User: The target is large ribosomal subunit protein uL23 from Hydrogenobaculum sp.: MRAPEEVIIRPIITEKTNRLMEDLNKYVFEVHKDANKHEIKHAVEKLFGVKVKAVNTLYARPRVKRTITRRGRVYGATRGYKKAIITLDKNSKIDFMSL

The starting binder is a nanobody: QVQLVESGGGLVQPGGSLRLSCAASGFSFDDSNYLFLGWFRQAPGQGLEAVAAIYIGSDYTYYADSVKGRFTISRDNSKNTLYLQMNSLRAEDTAVYYCAAYYFSIRRGRLIDRYWGQGTLVTVSS

The predicted pose of the binder on its target:
């Protein structure tokens, strides 16, 4: 099992995800691309001292980009990344500002 | 080396306004590893309270309920400076105000590294 520090990359905090935190006790993280739900649950519980009720994952697809350079046309892609939406037990919360 | 230097504190009457500034050096506000930039305050005999923050990756702003509608956080990346505009000040806003930068790093067994300024005193007194 990967170390929790390898699984959880960073929190994703936006207006939308803040509403998830406040309204639904849901937290969004960028996670290691190969992490499964069990690794993610374990990592969040260990790192933050909370109880996880559910984990839902999704993967932001790579996008193909065409870039014009001095050497001509170059094709590349943005790196895809994996998100996890973590639902905490009702008695658990994470306050990133107080950590 | 990261440094944060606050300024703009002082004595003001209730209903007045102040603008706090926080000049940062040793890092860029464009660094996506910084989670947020924020203002915290500590009243005499009280714990530390988060006042307002800007999340670097999204420009999402957070405000404590006690300051919503009265305080505005902003930043100027070209000057590497964070601001707090404080309007309609009240006696309960009296505190030492700290600028902070929070860096998300769990590599050293810590969740967030925190960088703090020295604080600037705001006194709201009739």
């Amino acid at each position: 099992m990967r170390a929790p520090e390898e699984v959880i990359i960073r929190p994703i905090i936006t207006e939308k995800t803040n509403r998830l935190m406040e309204d639904l006790n849901k937290y969004v993280f960028e996670v290691h691309k190969d992490a499964n739900k069990h690794e993610i649950k374990h990592a969040v519980e260990k790192l933050f001292g909370v109880k996880v009720k559910a984990v839902n994952t999704l993967y932001a697809r790579p996008r193909v980009k065409r870039t014009i350079t001095r050497r001509g046309r170059v094709y590349g892609a943005t790196r895809g990344y994996k998100k996890a939406i973590i639902t905490l037990d009702k008695n658990s919360k994470i306050d990133f500002m107080s950590l | 080396q990261v440094q944060l230097v606050e300024s703009g504190g002082g004595l003001v009457q209730p209903g007045g306004s102040l603008r706090l500034s926080c000049a940062a050096s040793g890092f860029s506000f464009d660094d996506s590893n910084y989670l947020f930039l924020g203002w915290f305050r500590q009243a005499p005999g009280q714990g530390l309270e988060a006042v307002a923050a800007i999340y670097i990756g999204s420009d999402y702003t957070y405000y404590a309920d006690s300051v919503k509608g009265r305080f505005t956080i902003s930043r100027d990346n070209s000057k590497n400076t964070l601001y707090l505009q404080m309007n309609s000040l009240r006696a309960e806003d009296t505190a030492v105000y700290y600028c902070a930068a929070y860096y998300f790093s769990i590599r050293r067994g810590r969740l967030i590294d925190r960088y703090w300024g020295q604080g600037t005193l705001v006194t709201v007194s009739s």

Where do they meet?

Reply: With each chain numbered sequentially, rather than by an antibody scheme, the binder's CDR2 lies against target I13, T14, E15 and N18. CDR3 covers the target's I9–P11 strand, along with E5, I8, F48 and the last residue, L99. All three CDRs contribute side chains around target M97. The structures and effects discussed here are a structural model's predictions, plausible but untested by experiment.

User: Binder R114, in CDR3, rests against target L99 and hydrogen-bonds to its backbone. What is the impact of R114→F on binding strength?

Reply: Predicted binding strength decreases, and the mutant has no reliable placement on the target. Phenylalanine lacks both the positive charge and the hydrogen-bond donors of arginine, which may be the reason. R114 stays.

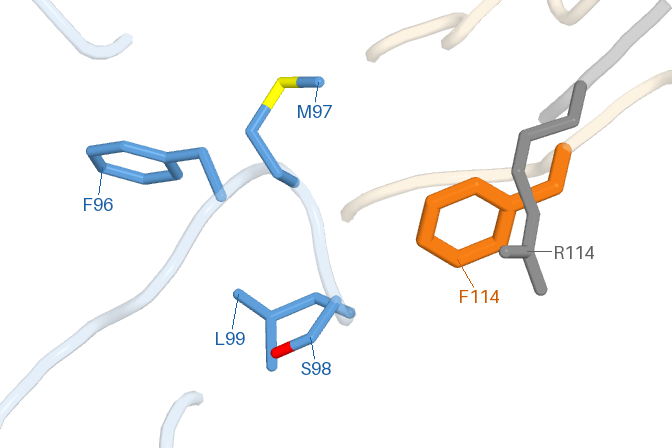
R114→F beside target F96, M97, S98 and L99, with the old side chain gray, the new one orange and target residues blue. The close-ups each come from a single predicted structure, whose polar contacts are dashed; a bond that most other predictions lack is treated as absent in the text.

User: Binder Y60 lies over target I13, T14, E15 and N18, hydrogen-bonding to N18. Binder F104 covers the I9–P11 strand, and I106 touches target E5 and I8. Is binding worse or better with Y60→Q, F104→D and I106→H together?

Reply: Worse, by prediction, with no dependable bound structure. Making three largely nonpolar side chains polar probably sacrifices packing, though the cost cannot be assigned to any one mutation. None is kept.

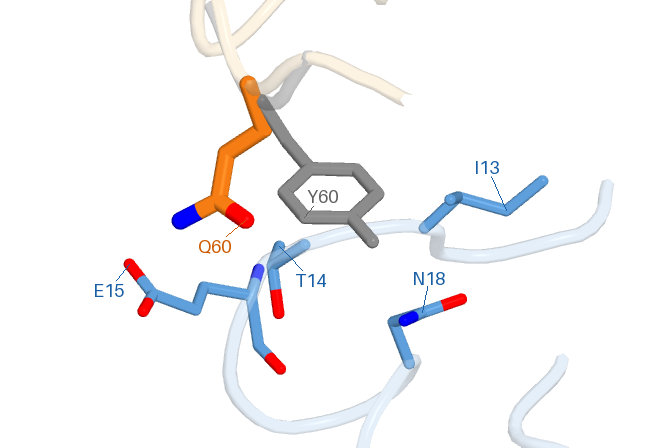
Y60→Q, laid onto the earlier design's pose, beside target I13, T14, E15 and N18.

User: Binder S58, in CDR2, hydrogen-bonds to the backbone of target I13. What happens to affinity with S58→K?

Reply: Computed affinity falls, so S58 stays. The new contacts are uncertain, but a long lysine may be unable to reproduce the close approach of serine's hydroxyl to the backbone.

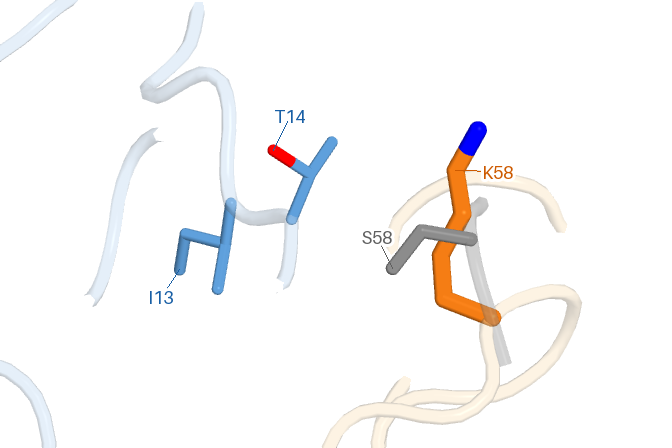
S58→K beside target I13 and T14.

User: Binder Y102, in CDR3, touches target M97. Is Y102→I affinity-enhancing, affinity-reducing or neutral?

Reply: Neutral, in the model. Isoleucine also touches M97, which suggests that a nonpolar side chain can serve here without a ring or hydroxyl. With no gain, Y102 is retained.

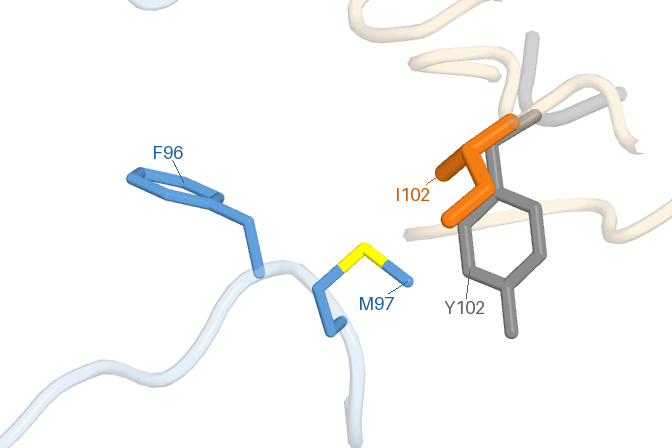
Y102→I beside target F96 and M97.

User: Binder F36, in CDR1, also sits against target M97. Does F36→Y undermine what the best design so far does well?

Reply: No, it is predicted to keep pace. Tyrosine preserves the contact and adds a hydrogen bond to the M97 backbone, while binder Y102 loses touch with M97. The gain and loss may cancel. The starting design remains the best so far.

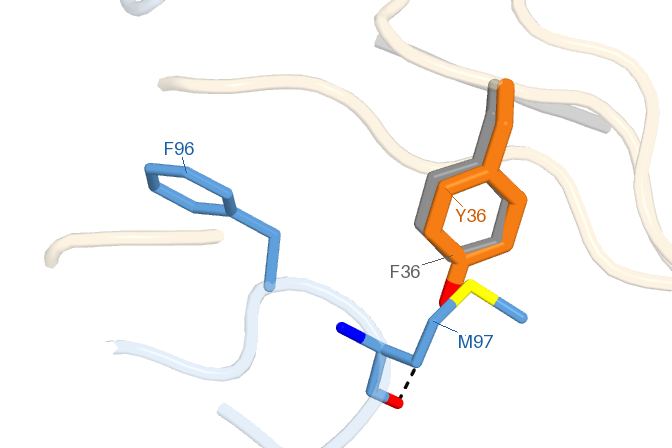
F36→Y beside target F96 and M97.

User: Does R114→E, replacing the binder arginine that holds the backbone of target L99, bring about stronger binding?

Reply: No, modelled binding weakens, and the mutant cannot be placed with confidence. Glutamate reverses the charge and cannot donate the hydrogen bond. Because L99 ends the chain shown, its terminal carboxylate might also repel an acid. The mutation is dropped.

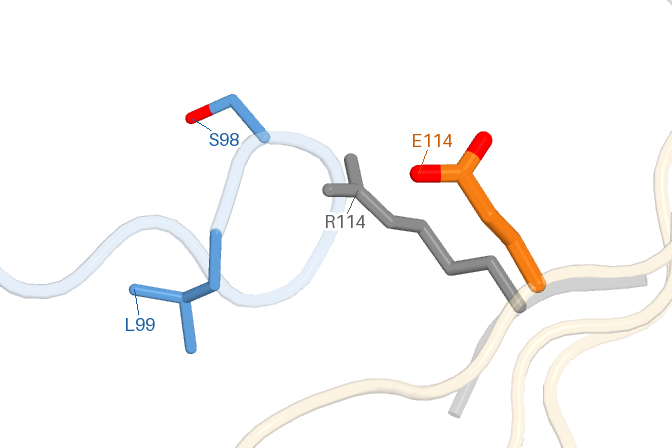
R114→E beside target S98 and L99.

User: Binder Y60 spans target I13, T14, E15 and N18, while binder Y102 meets M97 and R114 holds L99. How do Y60→N, Y102→V and R114→W affect binding strength?

Reply: It is expected to decrease, and no clear binding geometry emerges. The earlier mutants make the loss of R114 a plausible contributor, but this combination does not isolate it. All three are discarded.

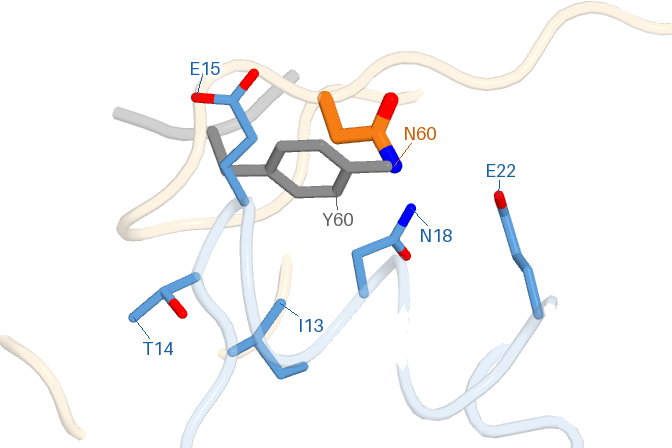
Y60→N beside target I13, T14, E15, N18 and E22.

User: Is binding worse or better with Y60→M alone, replacing the binder's ring on that same patch and its hydrogen bond to target N18?

Reply: Neither; predicted binding is about unchanged. Methionine might supply enough nonpolar surface to stand in for the ring, but the placement is too uncertain for contacts to explain the result. Y60 is retained.

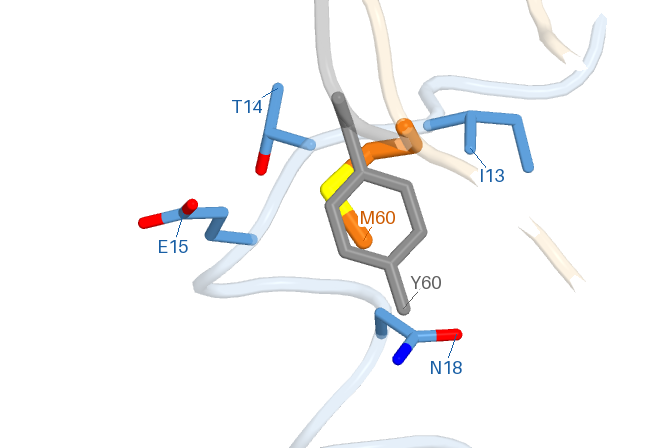
Y60→M beside target I13, T14, E15 and N18.

User: Binder Y55, in CDR2, touches target I13, next to the patch under Y60, and binder F104 lies on target I9, R10 and P11. What happens to affinity with Y55→F, Y60→F and F104→W?

Reply: Predicted affinity rises sharply, and this mutant becomes the best design so far. F55 touches target M97 as well as I13. F60 covers the same four residues as tyrosine did, without the hydrogen bond to N18. W104 keeps the strand contacts, reaches target F48 and hydrogen-bonds to the I9 backbone.

Tryptophan offers a larger ring and an NH donor, which plausibly suit a nonpolar patch beside exposed backbone. Removing two hydroxyls may also make the CDR2 rings easier to bury. The three mutations arrive together, so their separate shares are unknown.

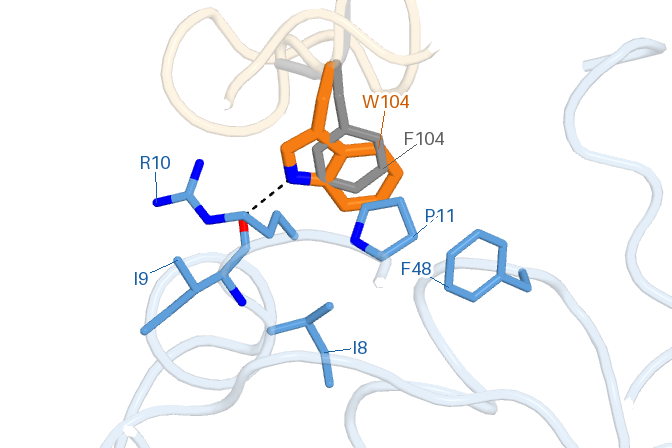
F104→W beside target I8, I9, R10, P11 and F48.

User: In that design, binder F60 covers target I13, T14, E15 and N18, L111 in CDR3 touches target F48 and L99, and R114 bonds to the L99 backbone. How would you classify F60→Y, L111→I and R114→F together?

Reply: Strongly affinity-reducing, by prediction, with no trustworthy bound structure. R114→F is unfavorable by itself in the starting design and may be so here, though the restored hydroxyl and the altered branching at 111 could contribute. None is carried forward.

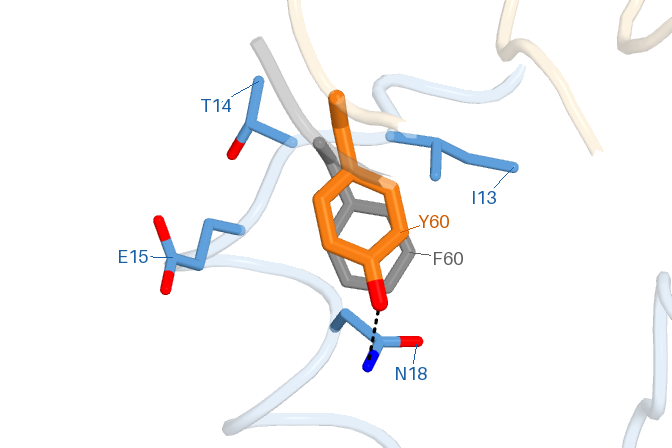
F60→Y beside target I13, T14, E15 and N18.

User: Binder F55 contacts target I13 and M97. Does F55→D undermine the best design so far?

Reply: Yes, it severely undermines computed binding. The mutant's contacts are unresolved, but a short, charged side chain between two nonpolar residues would probably leave a gap and be costly to strip of water. F55 stays.

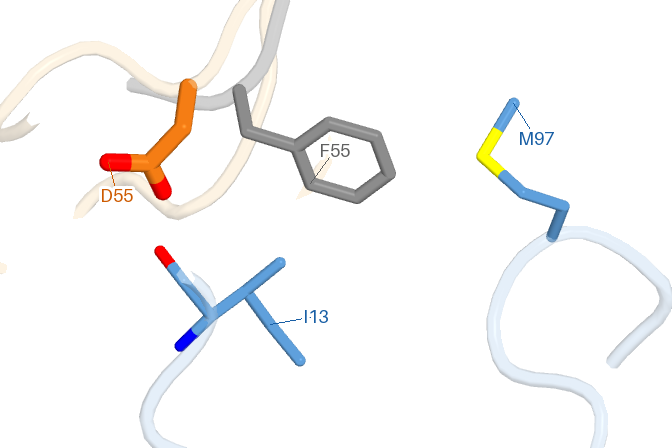
F55→D beside target I13 and M97.

User: Binder R114 still hydrogen-bonds to the backbone of target L99. Does R114→M give stronger binding?

Reply: No, predicted binding weakens greatly, and the model finds no convincing arrangement. Methionine is long and flexible like arginine, so reach alone seems insufficient without the charged, hydrogen-bonding tip. R114 is kept.

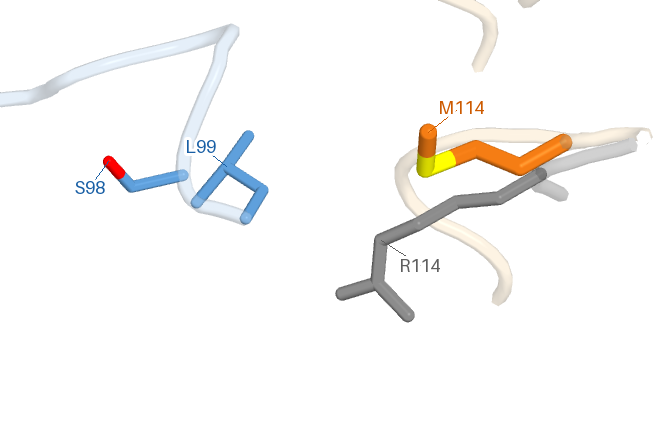
R114→M, laid onto the earlier design's pose, beside target S98 and L99.

User: Binder W104 lies against target I9, R10, P11 and F48 and bonds to the I9 backbone. What does W104→E do to binding strength?

Reply: Modelled binding strength drops steeply, leaving no reliable pose. Glutamate could in principle pair with target R10, but that apparently cannot make up for losing the broad ring and its NH donor. W104 remains.

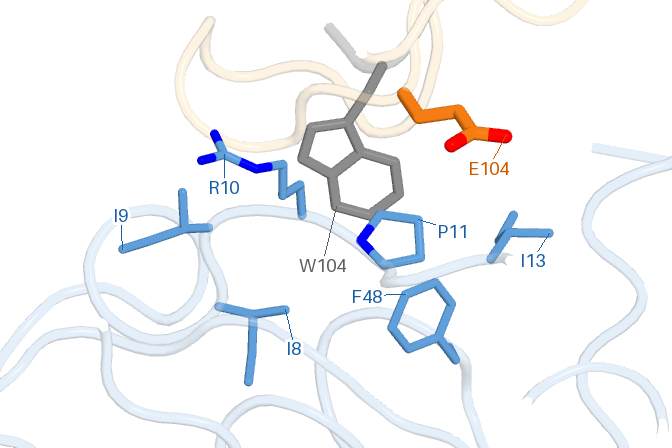
W104→E beside target I8, I9, R10, P11, I13 and F48.

User: Binder S32, in CDR1, only grazes target R10, while binder F36 touches M97 and R114 bonds to L99. Is binding worse or better with S32→E, F36→M and R114→F?

Reply: Worse, according to the prediction. E32 hydrogen-bonds through its backbone to R10, M36 touches M97, and F114 rests on L99 without the hydrogen bond. Elsewhere, binder A53 gains contact with M97, binder Y102 trades its packing and hydrogen bond at M97 for contact with L99, and binder I106 leaves target L47. The lost hydrogen bonds may outweigh the gains, but no single mutation can be blamed. The mutant is set aside.

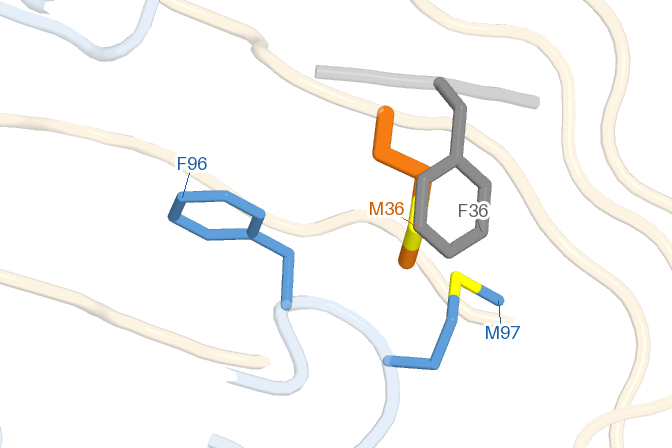
F36→M beside target F96 and M97.

User: What happens to affinity when F36→A removes that binder ring from target M97?

Reply: Predicted affinity rises, making this the best design so far. A36 has no persistent target contact. Binder A53 now touches M97 and I106 gains target I8, while binder F55 loses M97. The smaller residue may let its neighbors settle more favorably against the target, an indirect benefit.

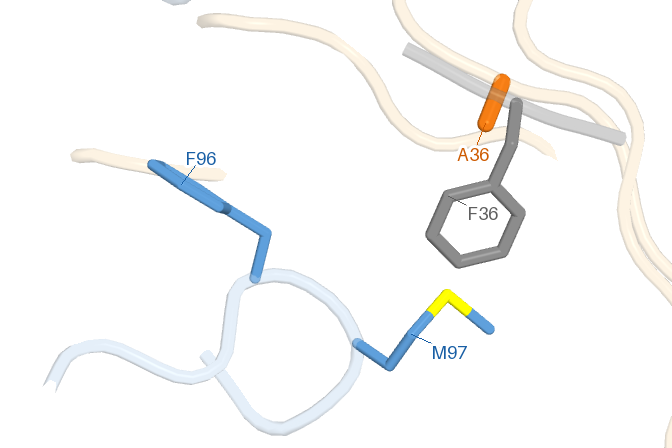
F36→A beside target F96 and M97.

User: Binder N33, in CDR1, just brushes target R10. Binder S58 bonds to the I13 backbone and touches T14, and F60 covers target T14, E15 and N18. How would you classify N33→Y, S58→I and F60→S together?

Reply: Strongly affinity-reducing in the model, with no well-defined complex. Losing both the hydroxyl at 58 and the ring at 60 could loosen CDR2, and added bulk at 33 may also matter. These effects cannot be separated, and none of the mutations is kept.

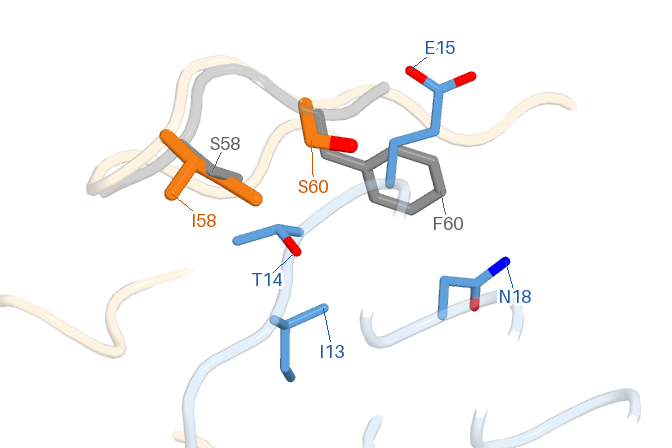
F60→S and S58→I, laid onto the earlier design's pose, beside target I13, T14, E15 and N18.

User: Binder G57, in CDR2, makes no lasting contact with the target. Does G57→E undermine the best design so far?

Reply: No, it builds on it, with better predicted binding, and is carried forward. E57 makes no lasting contact either, and binder Y102 loses its hydrogen bond to the backbone of target M97, so the contacts do not explain the gain. Replacing glycine might stiffen the loop, but that is conjecture.

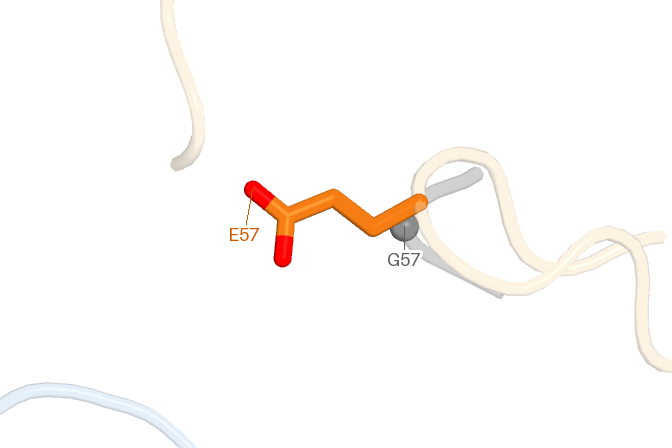
G57→E, with no target residue close enough to be drawn.

User: Which design is best overall?

Reply: It carries F36→A, Y55→F, G57→E, Y60→F and F104→W: QVQLVESGGGLVQPGGSLRLSCAASGFSFDDSNYLALGWFRQAPGQGLEAVAAIFIESDFTYYADSVKGRFTISRDNSKNTLYLQMNSLRAEDTAVYYCAAYYWSIRRGRLIDRYWGQGTLVTVSS

Its predicted binding is far better than that of the starting design, and the modelled interface is moderately confident.

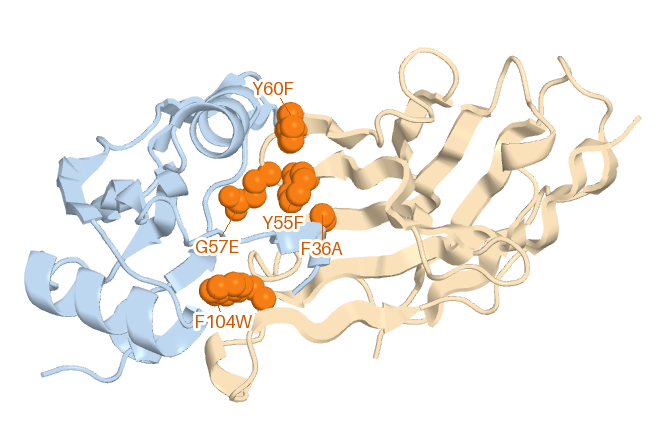
The whole final complex, with the target pale blue, the binder pale orange and the side chains that differ from the start as orange spheres.

User: What does this target want from a binder?

Reply: The predictions favor nonpolar packing secured by hydrogen bonds to the target's backbone, from binder W104 to I9, S58 to I13 and R114 to L99. That suggests a large aromatic donor at 104, a small hydroxyl-bearing residue at 58 and arginine at 114.

W104 is favored as a set with F55 on target I13 and F60 across I13, T14, E15 and N18, where a hydrogen bond to N18 appears dispensable. Binder I106, L111 and I112 add aliphatic packing around target I8, L47, F48 and L99. Target M97 is met by binder A53, Y62 and Y102, with isoleucine tolerated at 102 in the starting design. Away from direct contact, the predictions prefer alanine at 36 and glutamate at 57.

They argue against acidic residues at 55 or 104, lysine at 58 and every tested replacement of R114. Mutants with smaller polar residues at 60 also fare poorly, although those mutations appear only in combinations.